# Substitutions in a minibinder against a Knr4/Smi1-like protein

The target is the Knr4/Smi1-like domain-containing protein of Halobacillus litoralis.

Target sequence: MNLDIWVTNYDADPYKLGDIDELTINAYERSLKLKLPLSYKRILQNQNGGTIKYNSIHVGGFQEEDVYLEINHIYGVGYPGLLDSPYLIKEWDLLQDILVFNGEGNAWFALDYSSEPPHVIYIEADSKEVMKVAASFEEFLKNLLIKN

Starting minibinder: MPKQFTPEQRAEYEEYHRLMRLIRKLLKKKYGDEVKFRTSFPPNVKFPNAFGKDRLAYKKGISLEELKELIKELE

The two are predicted to dock like this:
């Protein structure tokens, strides 16, 4: 699994939070009352959120046709970030039992804890239609790509 | 040192989301599901063109003031 997903030379990156250690991640997990996938914790050890070097996610195997969705950032632990999920769920009337890890009010990517391990979903903001993107966060990371 | 929002930036972030939700509800009530509104926070992110049929074209990054003005136009 390639854990080198971050754009690292972007000082003004609005999604890049201060560096984080395992103890702080564990404290935030207790605050959220959920566990982050191991693959998520592993990318956070490299950078606490930010712009990623991919621009798309391929959604295959769950849809009859190949689907490509735009994505350019992944939240870190903090504000703005993973700790905003309760706020975003309430403000946008989103699904319960999710952890929102991407979005700017047009659409959202989230971990859906209705399954174990949590699977990845995409939520369209206007229709609130939900699409299953990957069976796990590890599979989500593997399906990131650059689409021209 | 961890970089987090100041209390002022936090308030702006929450107001952005509240106004975005309101404007989407107003657009849905007035024009149904065939009009989409897209923007970003912060305003430096580019969008591809994403339109409903004939109202409210893609808007590159929008300020809180612009959101409030658009809401006034919708009601």
């Amino acid at each position: 699994m390639n854990l080198d997903i971050w754009v690292t030379n972007y000082d003004a990156d609005p999604y890049k939070l201060g560096d984080i250690d395992e103890l702080t991640i564990n404290a935030y997990e207790r605050s959220l009352k959920l566990k982050l996938p191991l693959s998520y914790k592993r990318i956070l050890q490299n950078q606490n959120g930010g712009t990623i070097k991919y621009n798309s996610i391929h959604v295959g195997g769950f849809q009859e046709e190949d689907v490509y969705l735009e994505i350019n950032h992944i939240y870190g632990v903090g504000y703005p970030g993973l700790l905003d999920s309760p706020y975003l769920i309430k403000e946008w009337d989103l699904l319960q039992d999710i952890l929102v890890f991407n979005g700017e009010g047009n659409a959202w990517f989230a971990l859906d804890y209705s399954s174990e391990p949590p699977h990845v979903i995409y939520i369209e903001a206007d229709s609130k239609e939900v699409m299953k993107v990957a069976a796990s966060f590890e599979e989500f990371l593997k399906n990131l790509l650059i689409k021209n | 040192m961890p970089k987090q929002f100041t209390p002022e930036q936090r308030a702006e972030y929450e107001e952005y989301h509240r106004l975005m939700r309101l404007i989407r509800k107003l657009l849905k009530k007035k024009y149904g599901d065939e009009v989409k509104f897209r923007t970003s926070f912060p305003p430096n992110v580019k969008f591809p063109n994403a339109f409903g049929k004939d109202r409210l074209a893609y808007k590159k990054g929008i300020s809180l003031e612009e959101l409030k003005e658009l809401i006034k136009e919708l009601e």

All structures and outcomes here are model predictions, untested by experiment.

## Step 1: R10Q, Y13F, R38G

How does this variant stack up against the starting design, our first incumbent?

Result: Behind it in predicted binding.

In the incumbent's first helix, Arg10 forms a salt bridge with target Asp84, and Tyr13 packs against target Pro80, Asp84 and Tyr87. Loop residue Arg38 only grazes the target. The variant cannot be placed reliably; losing the charge pair may contribute.

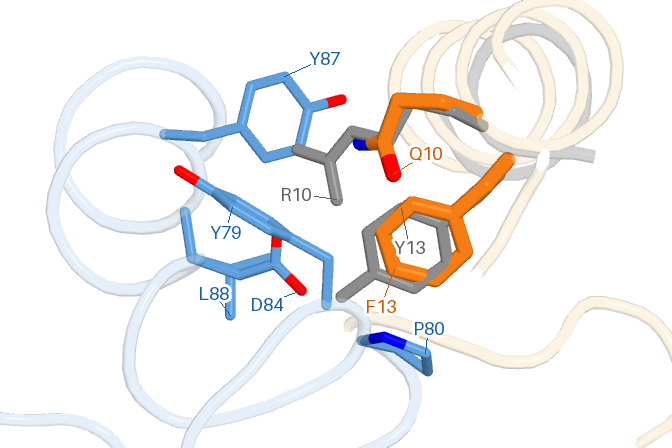
Y13F and R10Q overlaid on the earlier pose near target Asp84 and Tyr87, with old side chains gray, new ones orange and target residues blue. Throughout, dashed lines are the polar contacts of just the one model drawn; only those that persist from model to model count as bonds in the text.

## Step 2: K3P, F5L, Y13R

How would you characterise the outcome of these substitutions?

Result: Improved predicted binding; all three carry forward.

The binder shifts. In its N-terminal loop, Pro3 brushes target Tyr28 and Tyr79, while Leu5 packs on target Tyr79 instead of Pro80. Arg13 pairs with target Asp84 as binder Arg10 lets go. No single substitution can take the credit.

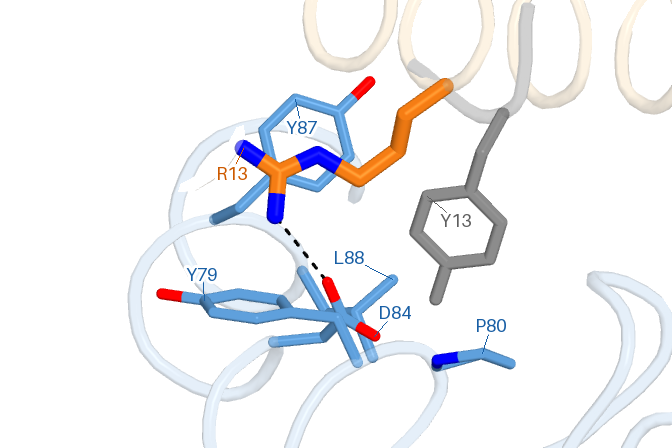
Y13R beside target Pro80, Asp84 and Tyr87.

## Step 3: H17L, R21K, F37H

Is this variant better, worse or the same as the incumbent?

Result: Predicted to bind worse.

Along the first helix, His17 hydrogen-bonds to target Trp92 and Arg21 pairs with target Glu91; loop residue Phe37 rests on target Asn106. No dependable pose emerges for the variant. Leucine cannot make histidine's hydrogen bond, one possible cause.

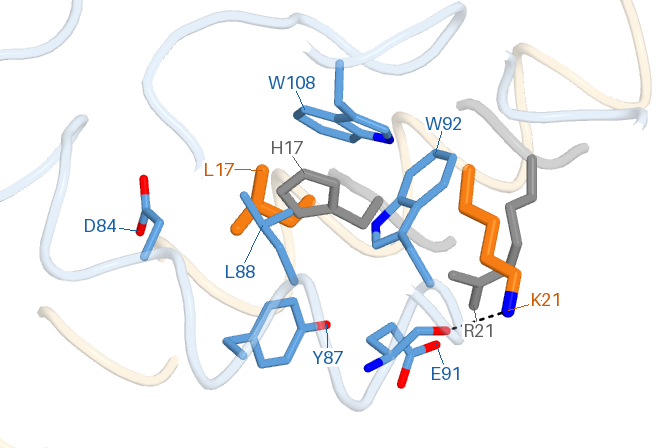
H17L and R21K near target Tyr87, Glu91 and Trp92.

## Step 4: E14K

Where does E14K stand against the incumbent?

Result: Far behind in predicted binding.

Glu14, in the first helix, only skims target Tyr87, yet with lysine the model cannot settle on a pose. So light a contact does not explain the loss.

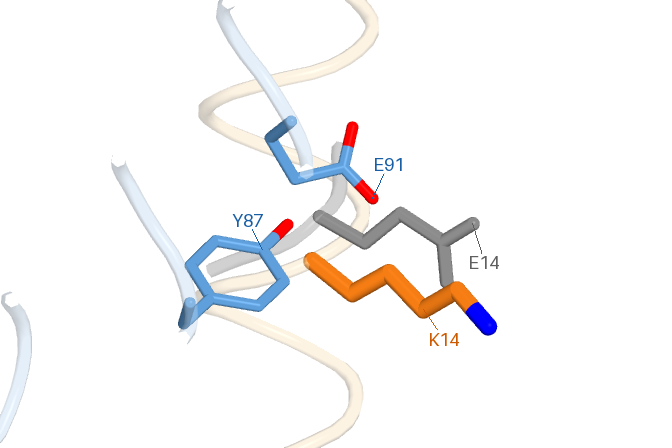
E14K near target Tyr87 and Glu91.

## Step 5: P2V, L5F, R13Y

What do these substitutions do to binding?

Result: They are predicted to improve it, and become part of the incumbent.

The pose shifts again. Val2 keeps proline's contact with target Leu83 but loses Tyr28. The restored Phe5 covers target Tyr79 and Pro80, and Tyr13 packs on target Pro80, Asp84 and Tyr87, hydrogen-bonding to Asp84. Binder Pro3 gains packing on target Leu17 and a backbone hydrogen bond with Tyr79. A better-seated N-terminal loop may underlie the gain.

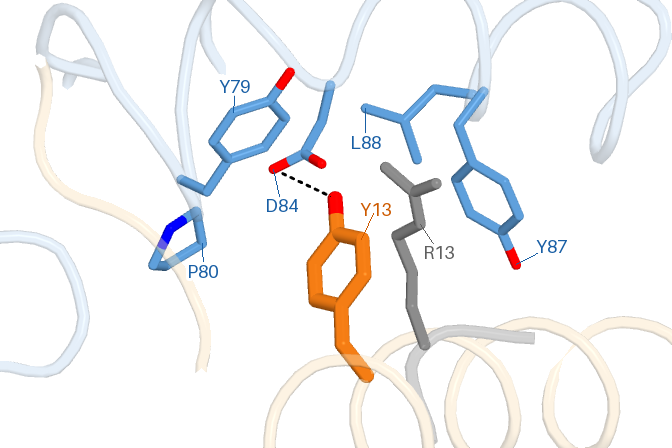
R13Y among target Pro80, Asp84 and Tyr87.

## Step 6: R18W, M20L, R24Y

Is this combination better, worse or the same?

Result: Far worse in predicted binding.

All three sit in the first helix. Arg18 grazes target Glu91, Met20 packs on target Trp92, and Arg24 bonds to target Gly105, Asn106 and Asp126. The variant has no reliable pose. Tyrosine cannot replace the salt bridge to Asp126, a plausible but unisolated cause.

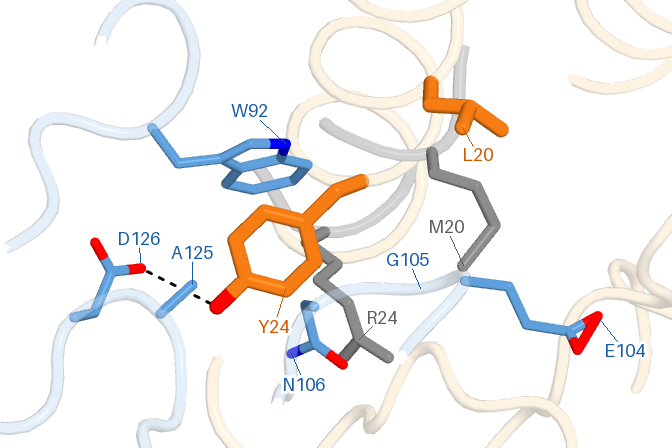
R24Y and M20L near target Trp92, Asn106 and Asp126.

## Step 7: K68E

How does K68E stack up against the incumbent?

Result: Ahead in predicted binding, so it is kept.

Neither residue holds a steady target contact from this site in the third helix. Elsewhere, binder Arg24 gains a salt bridge with target Glu124, and binder Arg38 and Thr39 gain hydrogen bonds to target Asn106 and Glu70, respectively, while some other contacts lapse. The effect appears indirect.

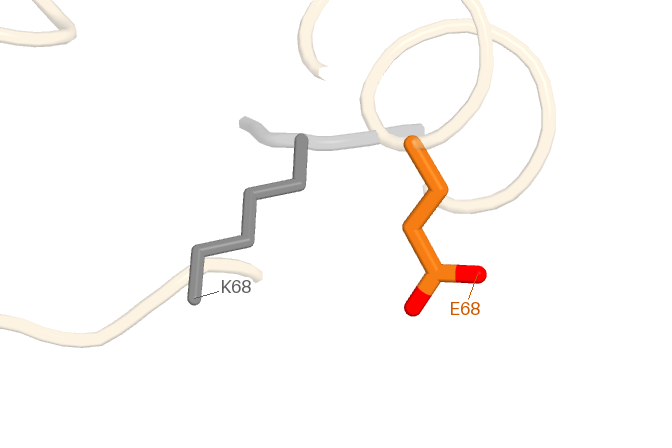
K68E, with no target residue near enough to draw.

## Step 8: A50S

How would you characterise the outcome of A50S?

Result: Improved predicted binding; this is the new incumbent.

Serine adds a hydroxyl to a binder loop but, like alanine, only brushes target Pro14. The contacts leave the gain unexplained.

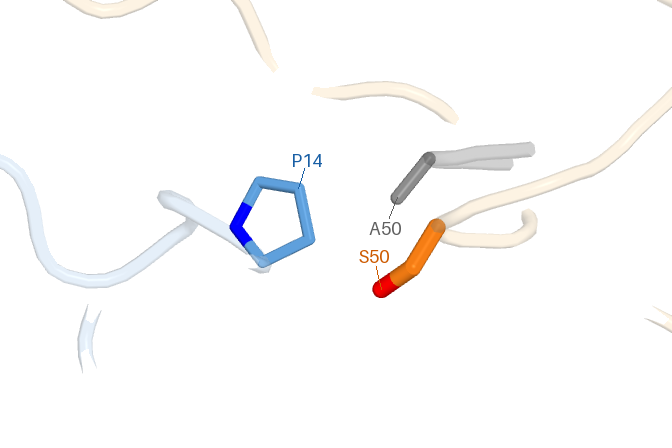
A50S beside target Pro14.

## Step 9: M1L, H17S, K28R

Does this variant bind better, worse or the same?

Result: Far worse, the model predicts.

Binder Met1 has no steady contact, Lys28 pairs with target Asp126, and His17 lies against target Tyr87 and Leu88 while bonding to Trp92. No convincing pose remains. Both His17 replacements tried accompany this failure, suggesting that its polar ring matters, although neither comes alone.

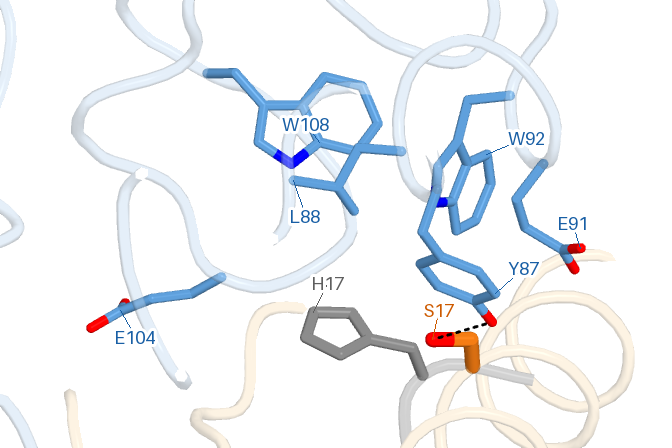
H17S near target Tyr87, Leu88 and Trp92.

## Step 10: F5L, Y13F, N44D

How does this trio compare with the incumbent?

Result: Behind it in predicted binding.

Leu5 still packs on target Tyr79 and Pro80, and Phe13 keeps tyrosine's partners. In a binder loop, Asp44 loses asparagine's faint touch on target Tyr10. With so little altered, the contacts offer no clear cause.

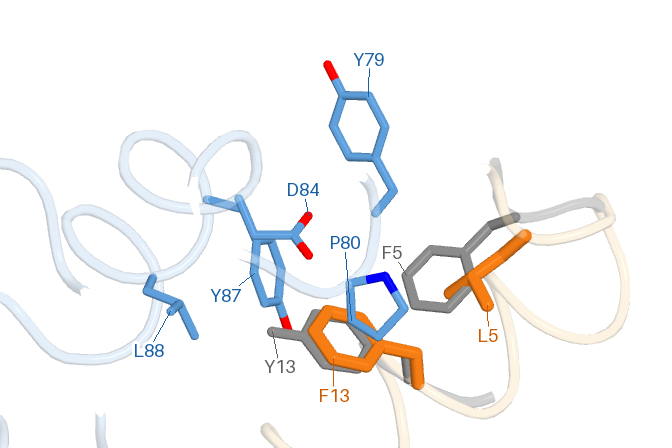
Y13F and F5L against target Tyr79, Pro80, Asp84 and Tyr87.

## Step 11: T39P

What is the binding outcome of T39P?

Result: Predicted binding is impaired.

Binder loop residue Thr39 hydrogen-bonds to target Glu70 and, through its backbone, to target Asn72. Proline still packs on Glu70 but, lacking a hydroxyl and a backbone NH, makes neither bond. That probably outweighs the packing gained elsewhere.

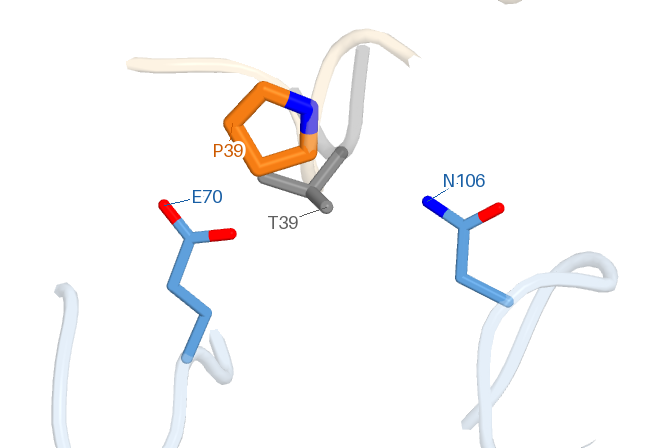
T39P near target Glu70 and Asn106.

## Step 12: V2N, T39Q, N44R

Are these substitutions better, worse or the same for binding?

Result: Far worse, by prediction.

Asn2 loosens valine's packing on target Tyr28. Gln39 trades threonine's hydrogen bonds for one to target Asn102, and Arg44's backbone bonds to target Asn106. The binder shifts, pulling Pro3 off target Leu17 and Tyr79, and Phe51 off target Pro14. The new contacts apparently cannot compensate.

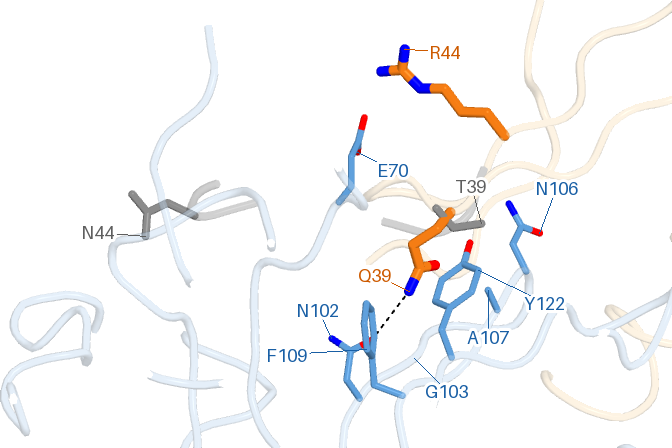
T39Q and N44R near target Glu70, Asn102 and Asn106, with the old binder overlaid on the new pose.

## Step 13: K59H

Where does K59H stand against the incumbent?

Result: Behind it in predicted binding.

Lys59, in the second helix, packs on target Glu104. Histidine keeps that contact and adds hydrogen bonds to target Glu104 and Asn106, but binder Thr39 loses its bond to target Asn72. Giving up a positive charge beside an acid may also cost more than the new bonds repay.

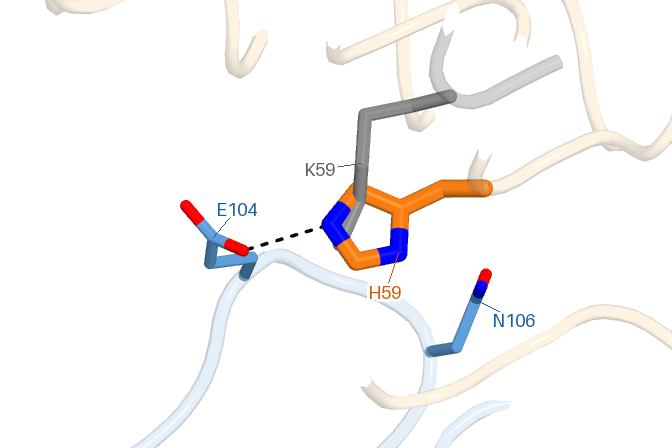
K59H beside target Glu104 and Asn106.

## Step 14: R18M

How would you characterise the outcome of R18M?

Result: Greatly impaired predicted binding.

Both side chains merely skim target Tyr87 and Glu91, though binder Thr39 again loses its bond to target Asn72. Arginine's charge may help near Glu91, but the contacts hardly explain a drop this large.

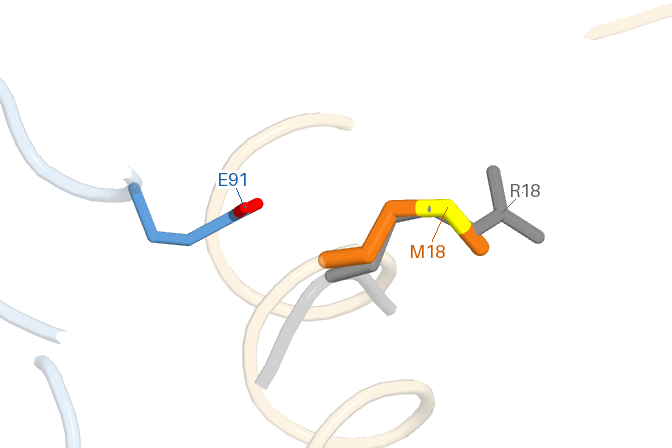
R18M near target Glu91.

## Step 15: P3K

Is P3K better, worse or the same as the incumbent?

Result: Far worse in predicted binding.

Lysine loses proline's packing on target Leu17 and the backbone hydrogen bond with target Tyr79, which it now only grazes. Proline's rigid ring probably holds the binder's N-terminal loop in shape for both contacts.

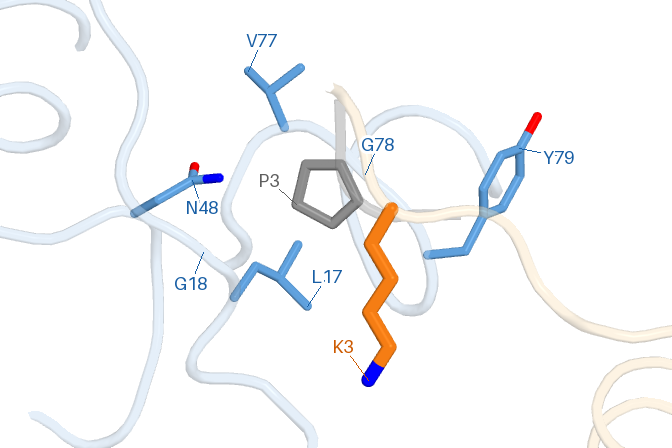
P3K near target Leu17 and Tyr79.

## Step 16: V2T, R21Q, N44S

How does this variant stack up?

Result: Far behind the incumbent in predicted binding.

Binder Val2 packs on target Tyr28, and Asn44 brushes target Tyr10. Arg21 lies across target Glu91 and Trp92, holding Glu91 by both its carboxylate and its backbone. The variant's placement is uncertain. Neutral glutamine forfeits the salt bridge, but the three effects cannot be separated.

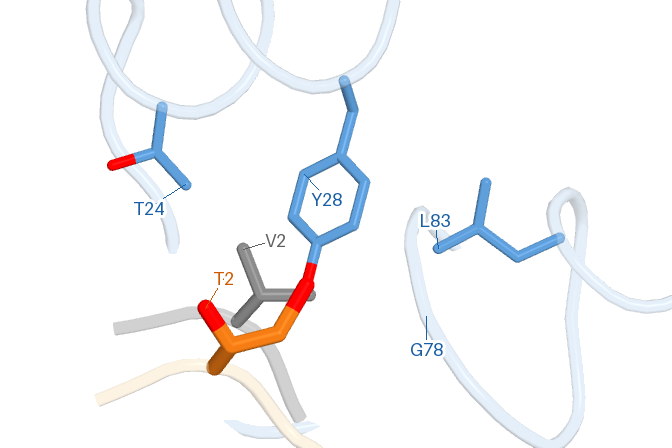
V2T near target Tyr28 and Leu83.

## Step 17: R55K

What does R55K do to binding?

Result: It is predicted to impair it greatly.

From the second helix, Arg55 packs on target Pro14 and forms a salt bridge with target Glu104. Lysine keeps the charge but no steady contact, and binder Phe51 also leaves target Pro14 and Tyr15. Arginine's reach and flat guanidinium group appear to matter.

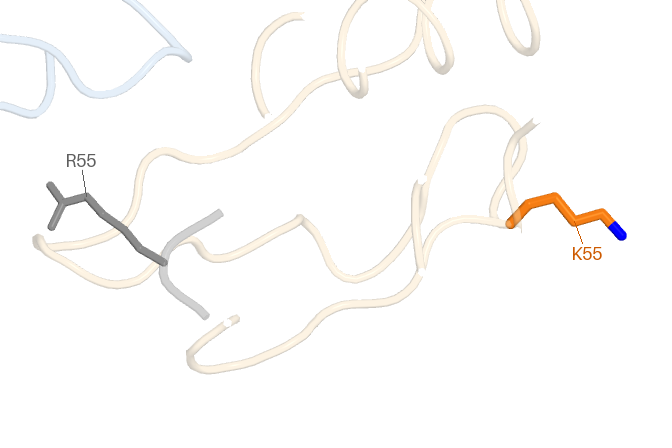
R55K, with the old binder overlaid on the new pose and no target residue near enough to draw.

## What does this target want from a binder?

The best design is the incumbent from step 8, carrying P2V, K3P, A50S and K68E. Its modelled interface is confident, and it is predicted to bind far better than the start.

Best design: MVPQFTPEQRAEYEEYHRLMRLIRKLLKKKYGDEVKFRTSFPPNVKFPNSFGKDRLAYKKGISLEELEELIKELE

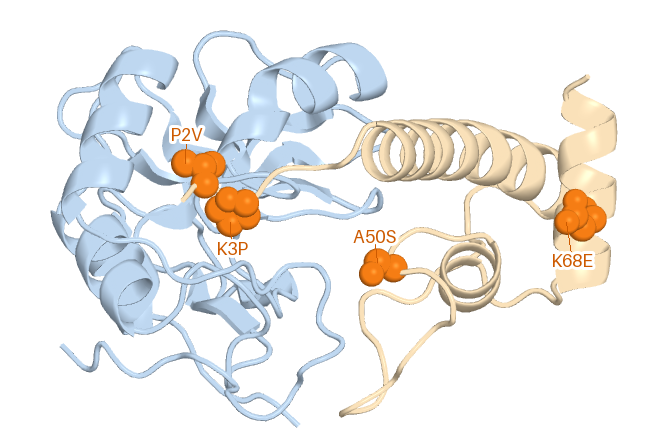
The whole final complex, with the target pale blue, the binder pale orange and side chains that differ from the start as orange spheres.

The predictions favor a rigid, nonpolar N-terminal loop on the binder: Pro3 against target Leu17 and Tyr79, flanked by Val2 and Phe5. Along the first helix, they favor the rings of Tyr13 and His17 around target Tyr87, with Arg10, Arg21, Arg24 and Lys28 meeting target Asp84, Glu91 and Asp126. Apart from Pro3, support for these choices comes from contacts and grouped substitutions.

Single substitutions support binder Thr39, which hydrogen-bonds to target Glu70 and Asn72, and Arg55 and Lys59 beside target Glu104. They also favor Glu14, Arg18, Ser50 and Glu68, for less evident reasons.

The predictions warn against removing positive charges near the target's acids, replacing Arg55 with lysine, or accepting new contacts that unseat the binder's Pro3, Thr39 or Phe51.